# A minibinder against a polymerase beta nucleotidyltransferase domain-containing protein

The target, from unclassified Candidatus Omnitrophota: MLKSAIEVKKIARKTAHFLKNNIEIERGYLFGSYAIGTPHKDSDIDLAFFSPTVNKMRLDDKITFLSKMAREVDSAVEIHLFAATCLKEARPTNFYGHIIKTGKRIV

The starting binder: MSTIKRIIRAISSSSSHYSDSARGLFRIVEAIREFLRKNPGLSDETREFLVDALGRALNRLFSLLRRR

A model of the two together, with the target as the first chain:
């Protein structure tokens, strides 16, 4: 269902808190329709996090953590977890650049 | 989710049924995981894109399982 701005912020901060208990977070963004102001009743809450911890994870450890996030994080959230080095790869034409340009900083 | 479906089509012979059910999402997750394992020479950008897609598929999978 469509969520208020207050509820979205609460969910985003709870998600960031969960992640910070498990990994280092360099930046976090709310992006997508809720950040732009065009959400509808079925919109996901799009969150992106950039983590130095993820830089060094083995693939199997990343998958295990992604599974933990999928179980623990609010189902309305679509979570994107990137290595912090991806911030250096941001360009106006790629996904990282889109997140940075249109998103709202939450960490 | 169109991004996940595009990735799966690019990697393997596609079946439209995989993305619409828990069984299909599980197969997508395993396909991406196996592709990453077999292809260590991927660019960092491609690898991170596929890992993100894997996370999104897992999120969708657990969302469907929780609904029941």
């Amino acid at each position: 269902m469509l969520k208020s701005a207050i509820e979205v912020k609460k969910i985003a901060r709870k998600t960031a808190h969960f992640l910070k208990n498990n990994i280092e977070i360099e930046r976090g963004y709310l992006f997508g329709s809720y950040a732009i102001g065009t959400p509808h009743k079925d919109s996901d809450i799009d969150l992106a996090f950039f983590s130095p911890t993820v830089n060094k994870m083995r693939l199997d450890d990343k998958i295990t953590f992604l599974s933990k996030m999928a179980r623990e994080v609010d189902s309305a959230v679509e979570i994107h977890l990137f290595a912090a080095t991806c911030l250096k790869e941001a360009r106006p034409t790629n996904f990282y650049g889109h997140i940075i340009k249109t998103g709202k900083r939450i960490v | 989710m169109s991004t996940i479906k595009r990735i799966i089509r690019a990697i393997s012979s596609s079946s439209s049924h995989y993305s619409d059910s828990a069984r299909g999402l599980f197969r997508i997750v395993e396909a991406i995981r196996e592709f990453l394992r077999k292809n260590p020479g991927l660019s960092d950008e491609t690898r991170e894109f596929l890992v993100d897609a894997l996370g999104r598929a897992l999120n969708r999978l657990f969302s469907l399982l929780r609904r029941r």

Every structure and every conclusion about binding here comes from computation, not measurement.

## Along the binder's third helix

We begin with F62→H. The binder's F62 rests against the target's A70 and R71. Predicted affinity falls sharply, and the complex can no longer be modelled with confidence. Histidine is smaller and more polar, so this spot probably needs a properly hydrophobic ring.

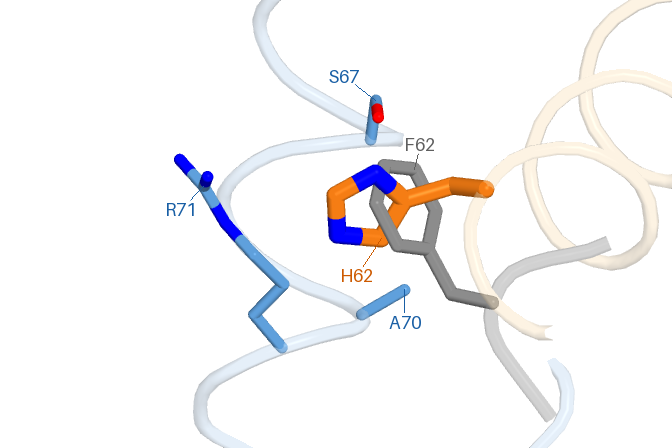
F62→H beside the target's S67, A70 and R71, with the old side chain gray, the new one orange and target residues blue. Here and below, any dashes link polar atoms that lie close in one sampled model; some don't hold up in repeat predictions, and the text doesn't count them.

Next comes E48→M + R56→N. E48 forms a salt bridge with the target's K62 and touches C86, while R56 lies along the target's E78 and H80, pairing its charge with E78. The combination is predicted to be very harmful, leaving no reliable binding mode. Two salt bridges go at once, but we cannot say which substitution matters more.

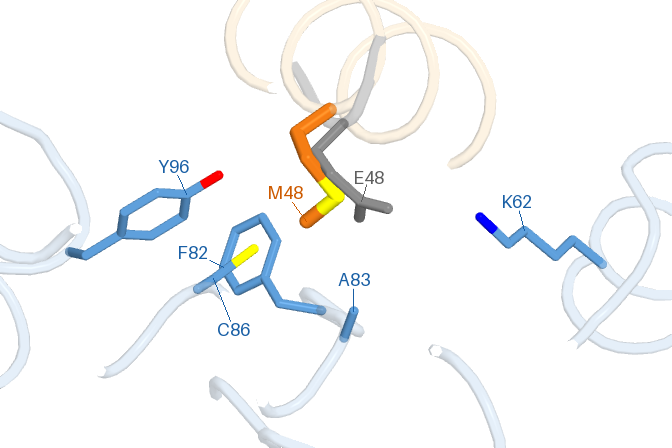
E48→M, laid onto the earlier pose, near the target's K62, F82 and C86.

What about V51→A? This valine only grazes the target's L59, K62 and L66. Predicted affinity drops steeply, and the binder's placement becomes uncertain. Such light contacts hardly explain the loss, though the valine may fill space that alanine leaves empty.

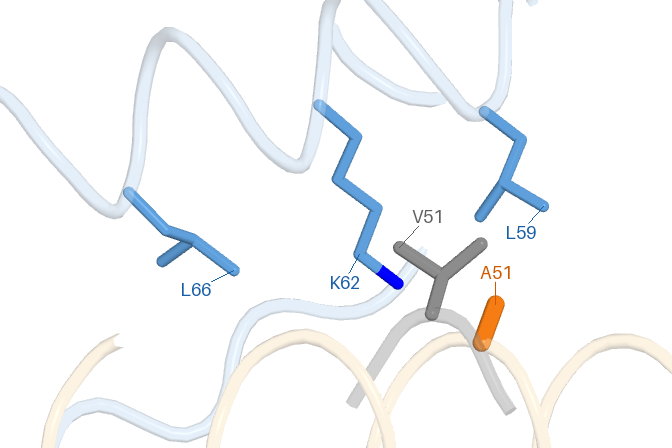
V51→A facing the target's L59, K62 and L66.

Now take N59→Q, where the asparagine just brushes the target's A70, V77 and E78. Predicted affinity rises greatly, and this becomes the best design so far. Glutamine settles against the target's A70 and I79 and hydrogen-bonds to the backbone of I79. Its extra methylene probably brings the amide within reach of that strand. The binder's E48 loses its salt bridge along the way, so that pairing seems dispensable.

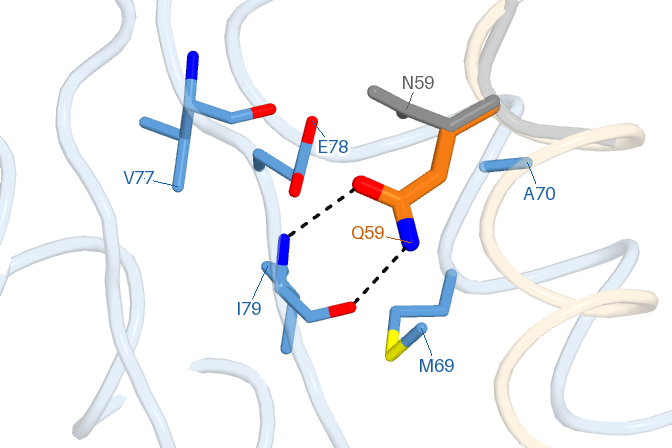
N59→Q among the target's A70, V77, E78 and I79.

## The second helix and the target's D60 and I63

Building on Q59, we try R33→K. The arginine currently pairs with the target's D60 and leans on I63. The substitution is predicted to be helpful, and we carry it forward. Lysine keeps the I63 contact without the salt bridge, and the binder's L54 now meets the target's L66. Perhaps the slimmer side chain lets the hydrophobic surfaces fit together better.

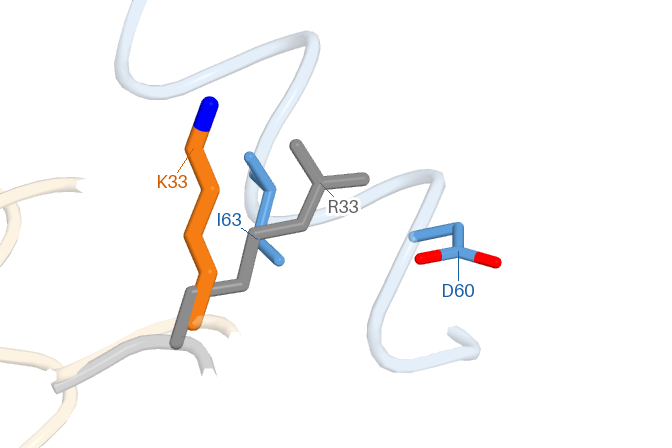
R33→K beside the target's D60 and I63.

## Facing the target's strand and neighboring helix

The next candidate is I28→R + R56→I. I28 has no lasting contact with the target, and R56 still lies over the target's E78 and H80, now without a salt bridge. The pair is predicted to be harmless but brings no gain, so it is not kept. R28 stays off the interface, and I56 touches the same two residues as the arginine. Position 56 may be supplying mainly nonpolar surface.

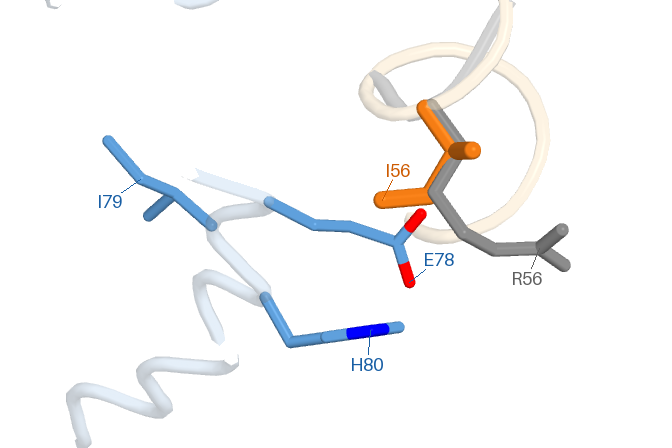
R56→I over the target's E78, I79 and H80.

One helical turn away is D52→H. The aspartate hydrogen-bonds to the target's H80 and sits against H80 and F82. Predicted affinity falls. The histidine still touches H80 but leaves F82, bonding instead to the target's E78 and the backbone of I79. The binder's R56 pairs with E78 and leaves H80, while Q59 gains a bond to the target's V77 backbone and leaves A70. E48 also loses the target's C86. The new polar contacts apparently fail to repay the lost packing.

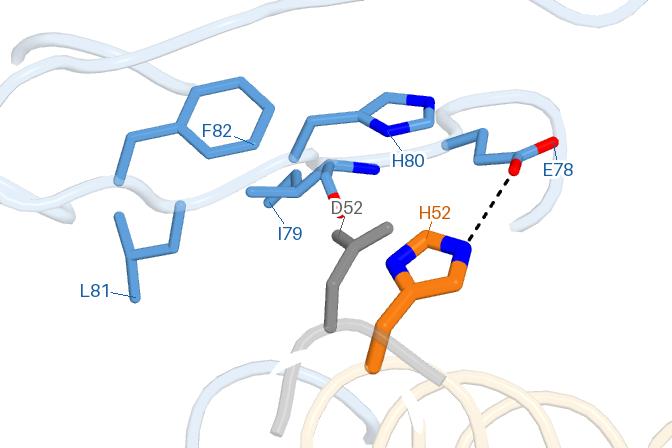
D52→H near the target's E78, I79, H80 and F82.

With G55→L, we add a side chain where glycine only skims the target's L66. This is predicted to be very harmful. Leucine does reach the target's K62, I63 and L66, and its neighbors pick up contacts too. But the second helix lets go: the binder's K33, L36 and R37 lose the target's I63, L59 and D60, respectively. The added bulk probably acts as a wedge.

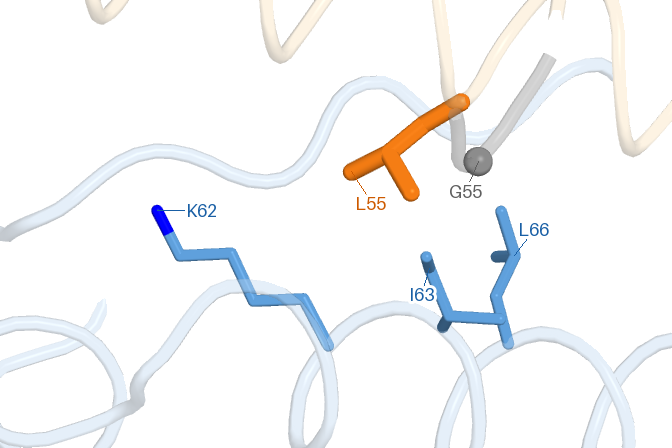
G55→L against the target's K62, I63 and L66.

We return to position 51 with V51→E. In the best design so far, the valine nestles against the target's K62. Predicted affinity plunges, with no dependable model of the complex. A glutamate beside a lysine can look attractive, but taken with the alanine result, this suggests that the site needs nonpolar bulk.

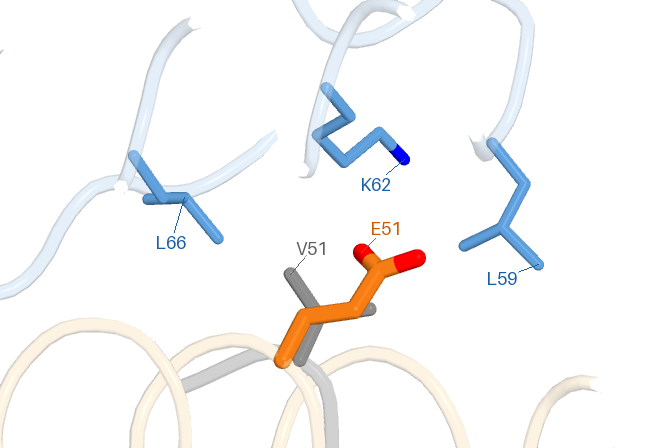
V51→E, laid onto the earlier pose, near the target's L59, K62 and L66.

Then comes Q59→F, replacing the glutamine that touches the target's A70 and bonds to the I79 backbone. Predicted affinity falls a long way. The ring spreads across the target's A70, V73, S75, V77 and I79, but cannot make the hydrogen bond. Broader contact seems a poor trade for one well-placed amide.

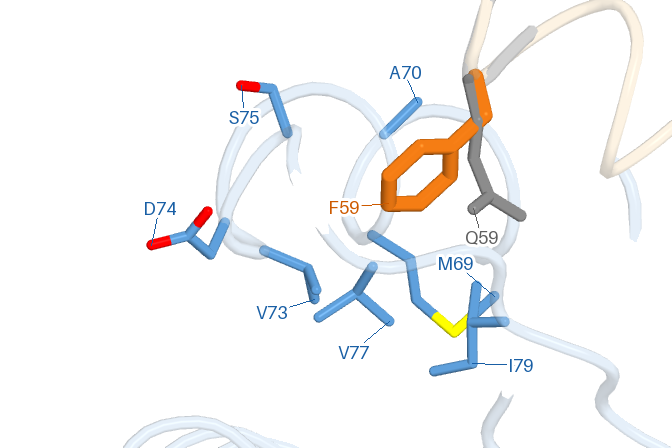
Q59→F among the target's A70, V73, S75, V77 and I79.

Its neighbor is next, with L58→S. The leucine lies against the target's L66. Serine is predicted to be severely harmful, and no convincing docked arrangement emerges. A small polar side chain probably leaves that hydrophobic partner poorly covered.

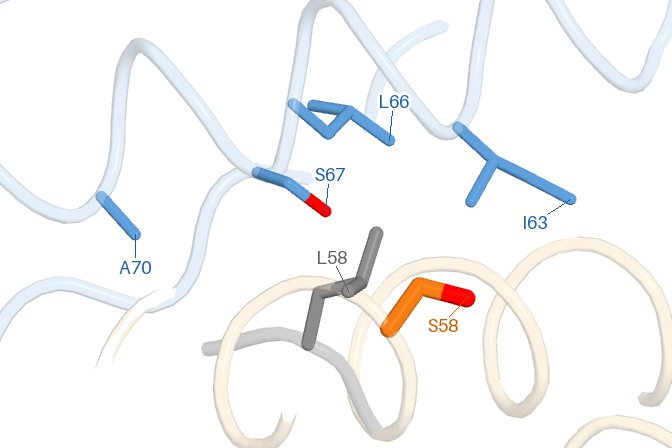
L58→S facing the target's I63, L66, S67 and A70.

## The rim and the strand surface

Consider E48→Y, where the glutamate now just rests against the target's C86. Predicted affinity falls. Tyrosine keeps that contact and adds the target's A83, so the contacts offer no clear explanation. The negative charge may be useful even without a steady salt bridge.

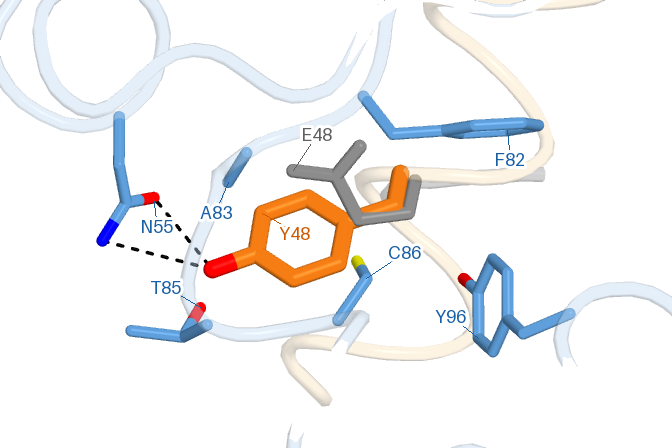
E48→Y near the target's F82, A83 and C86.

Farther along the helix, S63→A changes a serine that only glances off the target's S75. Predicted affinity holds steady, and we keep the serine. Alanine makes the same faint contact, suggesting that the hydroxyl contributes little.

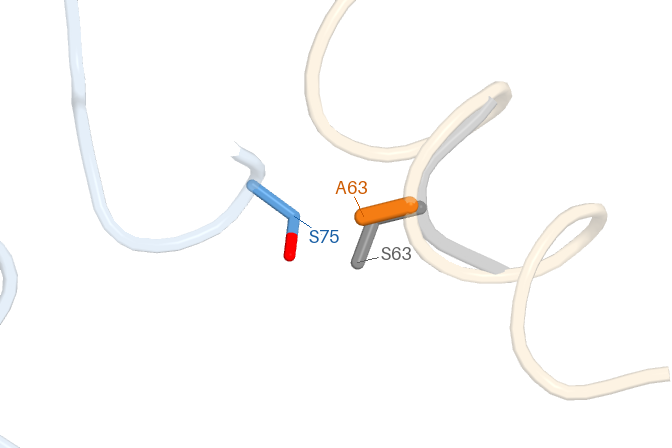
S63→A beside the target's S75.

Now two familiar substitutions arrive together, D52→H + R56→I. D52 bonds to the target's H80 and touches F82, and R56 covers the target's E78 and H80. Predicted affinity rises, giving us a new best design so far. This time H52 keeps the H80 hydrogen bond and sits against both H80 and F82, while I56 covers E78 and H80. The binder's R60 gains a salt bridge to the target's E78, although L54 loses the target's I63.

Recall that H52 was predicted to be harmful beside R56, and that I56, tried with R28, brought no gain. The two positions appear coupled: the shorter, uncharged isoleucine may let histidine settle where the aspartate was.

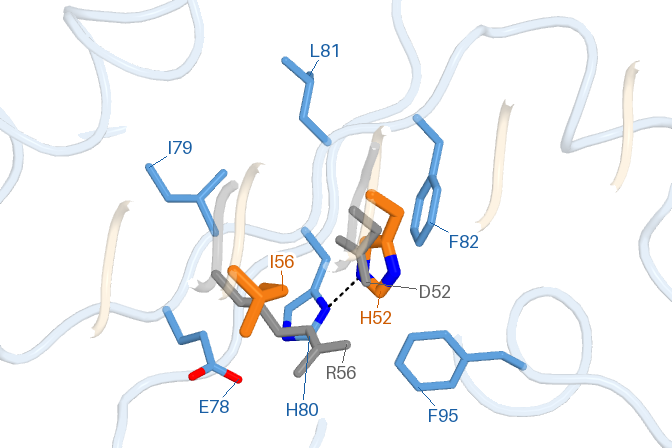
D52→H + R56→I over the target's E78, H80 and F82.

## The supporting helices and position 59

From this new base we try I7→V + L36→I. I7, in the first helix, makes no persistent target contact, and L36 touches the target's L59. Together they are predicted to be harmful. V7 stays clear of the target, I36 keeps its partner, and the binder's L54 even regains the target's I63. The contacts do not explain the decline, and either substitution could be disturbing the binder's own packing.

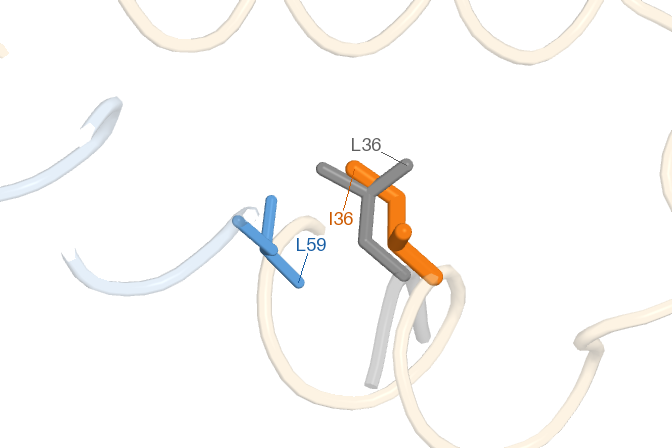
L36→I next to the target's L59.

Another pair is K33→E + Q59→Y. K33 leans on the target's I63, and Q59 touches the target's A70 and I79, bonding to the latter's backbone. Predicted affinity falls heavily. E33 loses steady contact, perhaps repelled by the target's D60, and the binder's R37 loses its salt bridge to that aspartate. Tyrosine spreads over the target's M69, A70 and V77 through I79, bonding to the V77 backbone instead. Elsewhere, the binder's I4 and F62 gain contacts while L54 and I56 lose some. This candidate cannot separate the two substitutions.

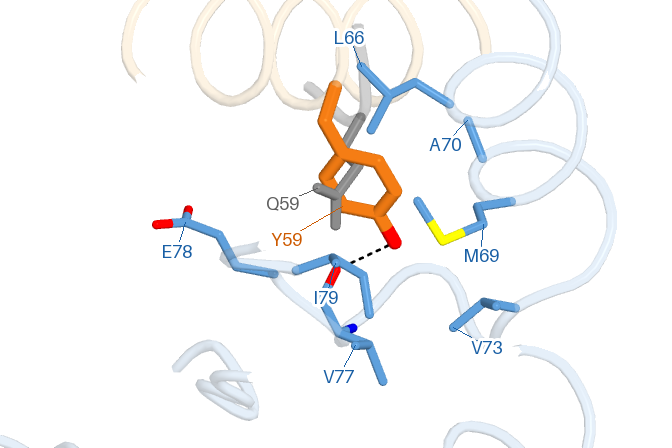
Q59→Y among the target's M69, A70, V77, E78 and I79.

In the second helix, F26→I alters a residue with no regular target contact. It is predicted to be harmless, though no improvement, and F26 stays. Isoleucine also remains away from the target, and either hydrophobic residue presumably serves the fold.

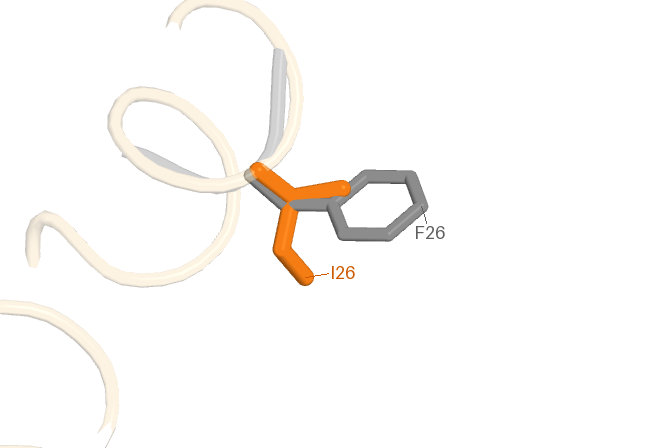
F26→I, with no target residue close enough to draw.

Here is Q59→Y by itself, again replacing the amide that bonds to the target's I79 backbone. It is predicted to be very harmful, and the complex is no longer modelled reliably. Tyrosine is therefore enough for a large loss, which leaves the effect of E33 unknown. As with phenylalanine, a bulky ring seems unable to stand in for glutamine.

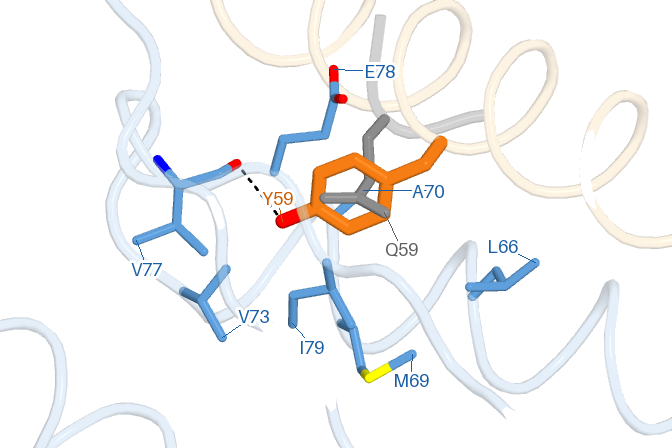
Q59→Y near the target's L66, A70, V77 and I79.

## What this target wants from a binder

The best design overall carries R33→K + D52→H + R56→I + N59→Q. Its interface is modelled with confidence, and its predicted affinity is far above that of the starting binder.

Its sequence: MSTIKRIIRAISSSSSHYSDSARGLFRIVEAIKEFLRKNPGLSDETREFLVHALGIALQRLFSLLRRR

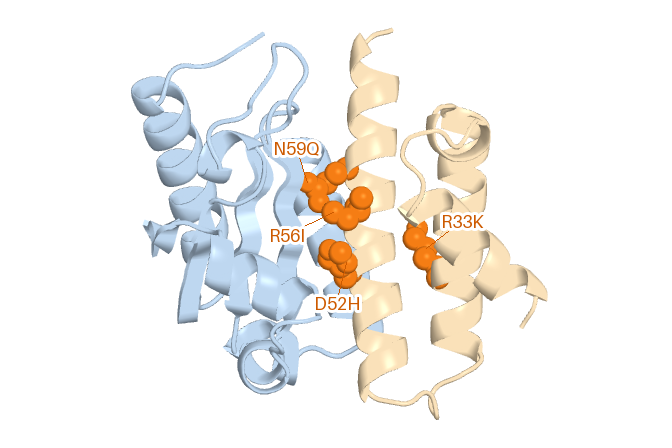
The whole final complex, with the target pale blue, the binder pale orange and the changed side chains as orange spheres.

The predictions favor a third helix that holds both the target's strand and the helix beside it. On the strand side, they favor glutamine at binder position 59, reaching the target's I79 backbone. They also favor H52 and I56 as a pair over the target's E78, H80 and F82, with the binder's R60 supplying the salt bridge to E78.

Against the target's helix, the favored side chains are nonpolar: the binder's V51 on K62, L54 and L58 on L66, and F62 on A70 and R71. The binder's R66, never varied, bonds to the backbone of those last two. At the edges, the binder's K33, L36 and R37 meet the target's I63, L59 and D60, and glutamate is preferred to tyrosine at binder position 48.

The predictions argue against aromatic rings at binder position 59, bulk in place of G55, histidine at 52 while arginine remains at 56, and smaller or more polar residues at 51, 58 and 62. In these models, fit counts for more than simply touching more of the target.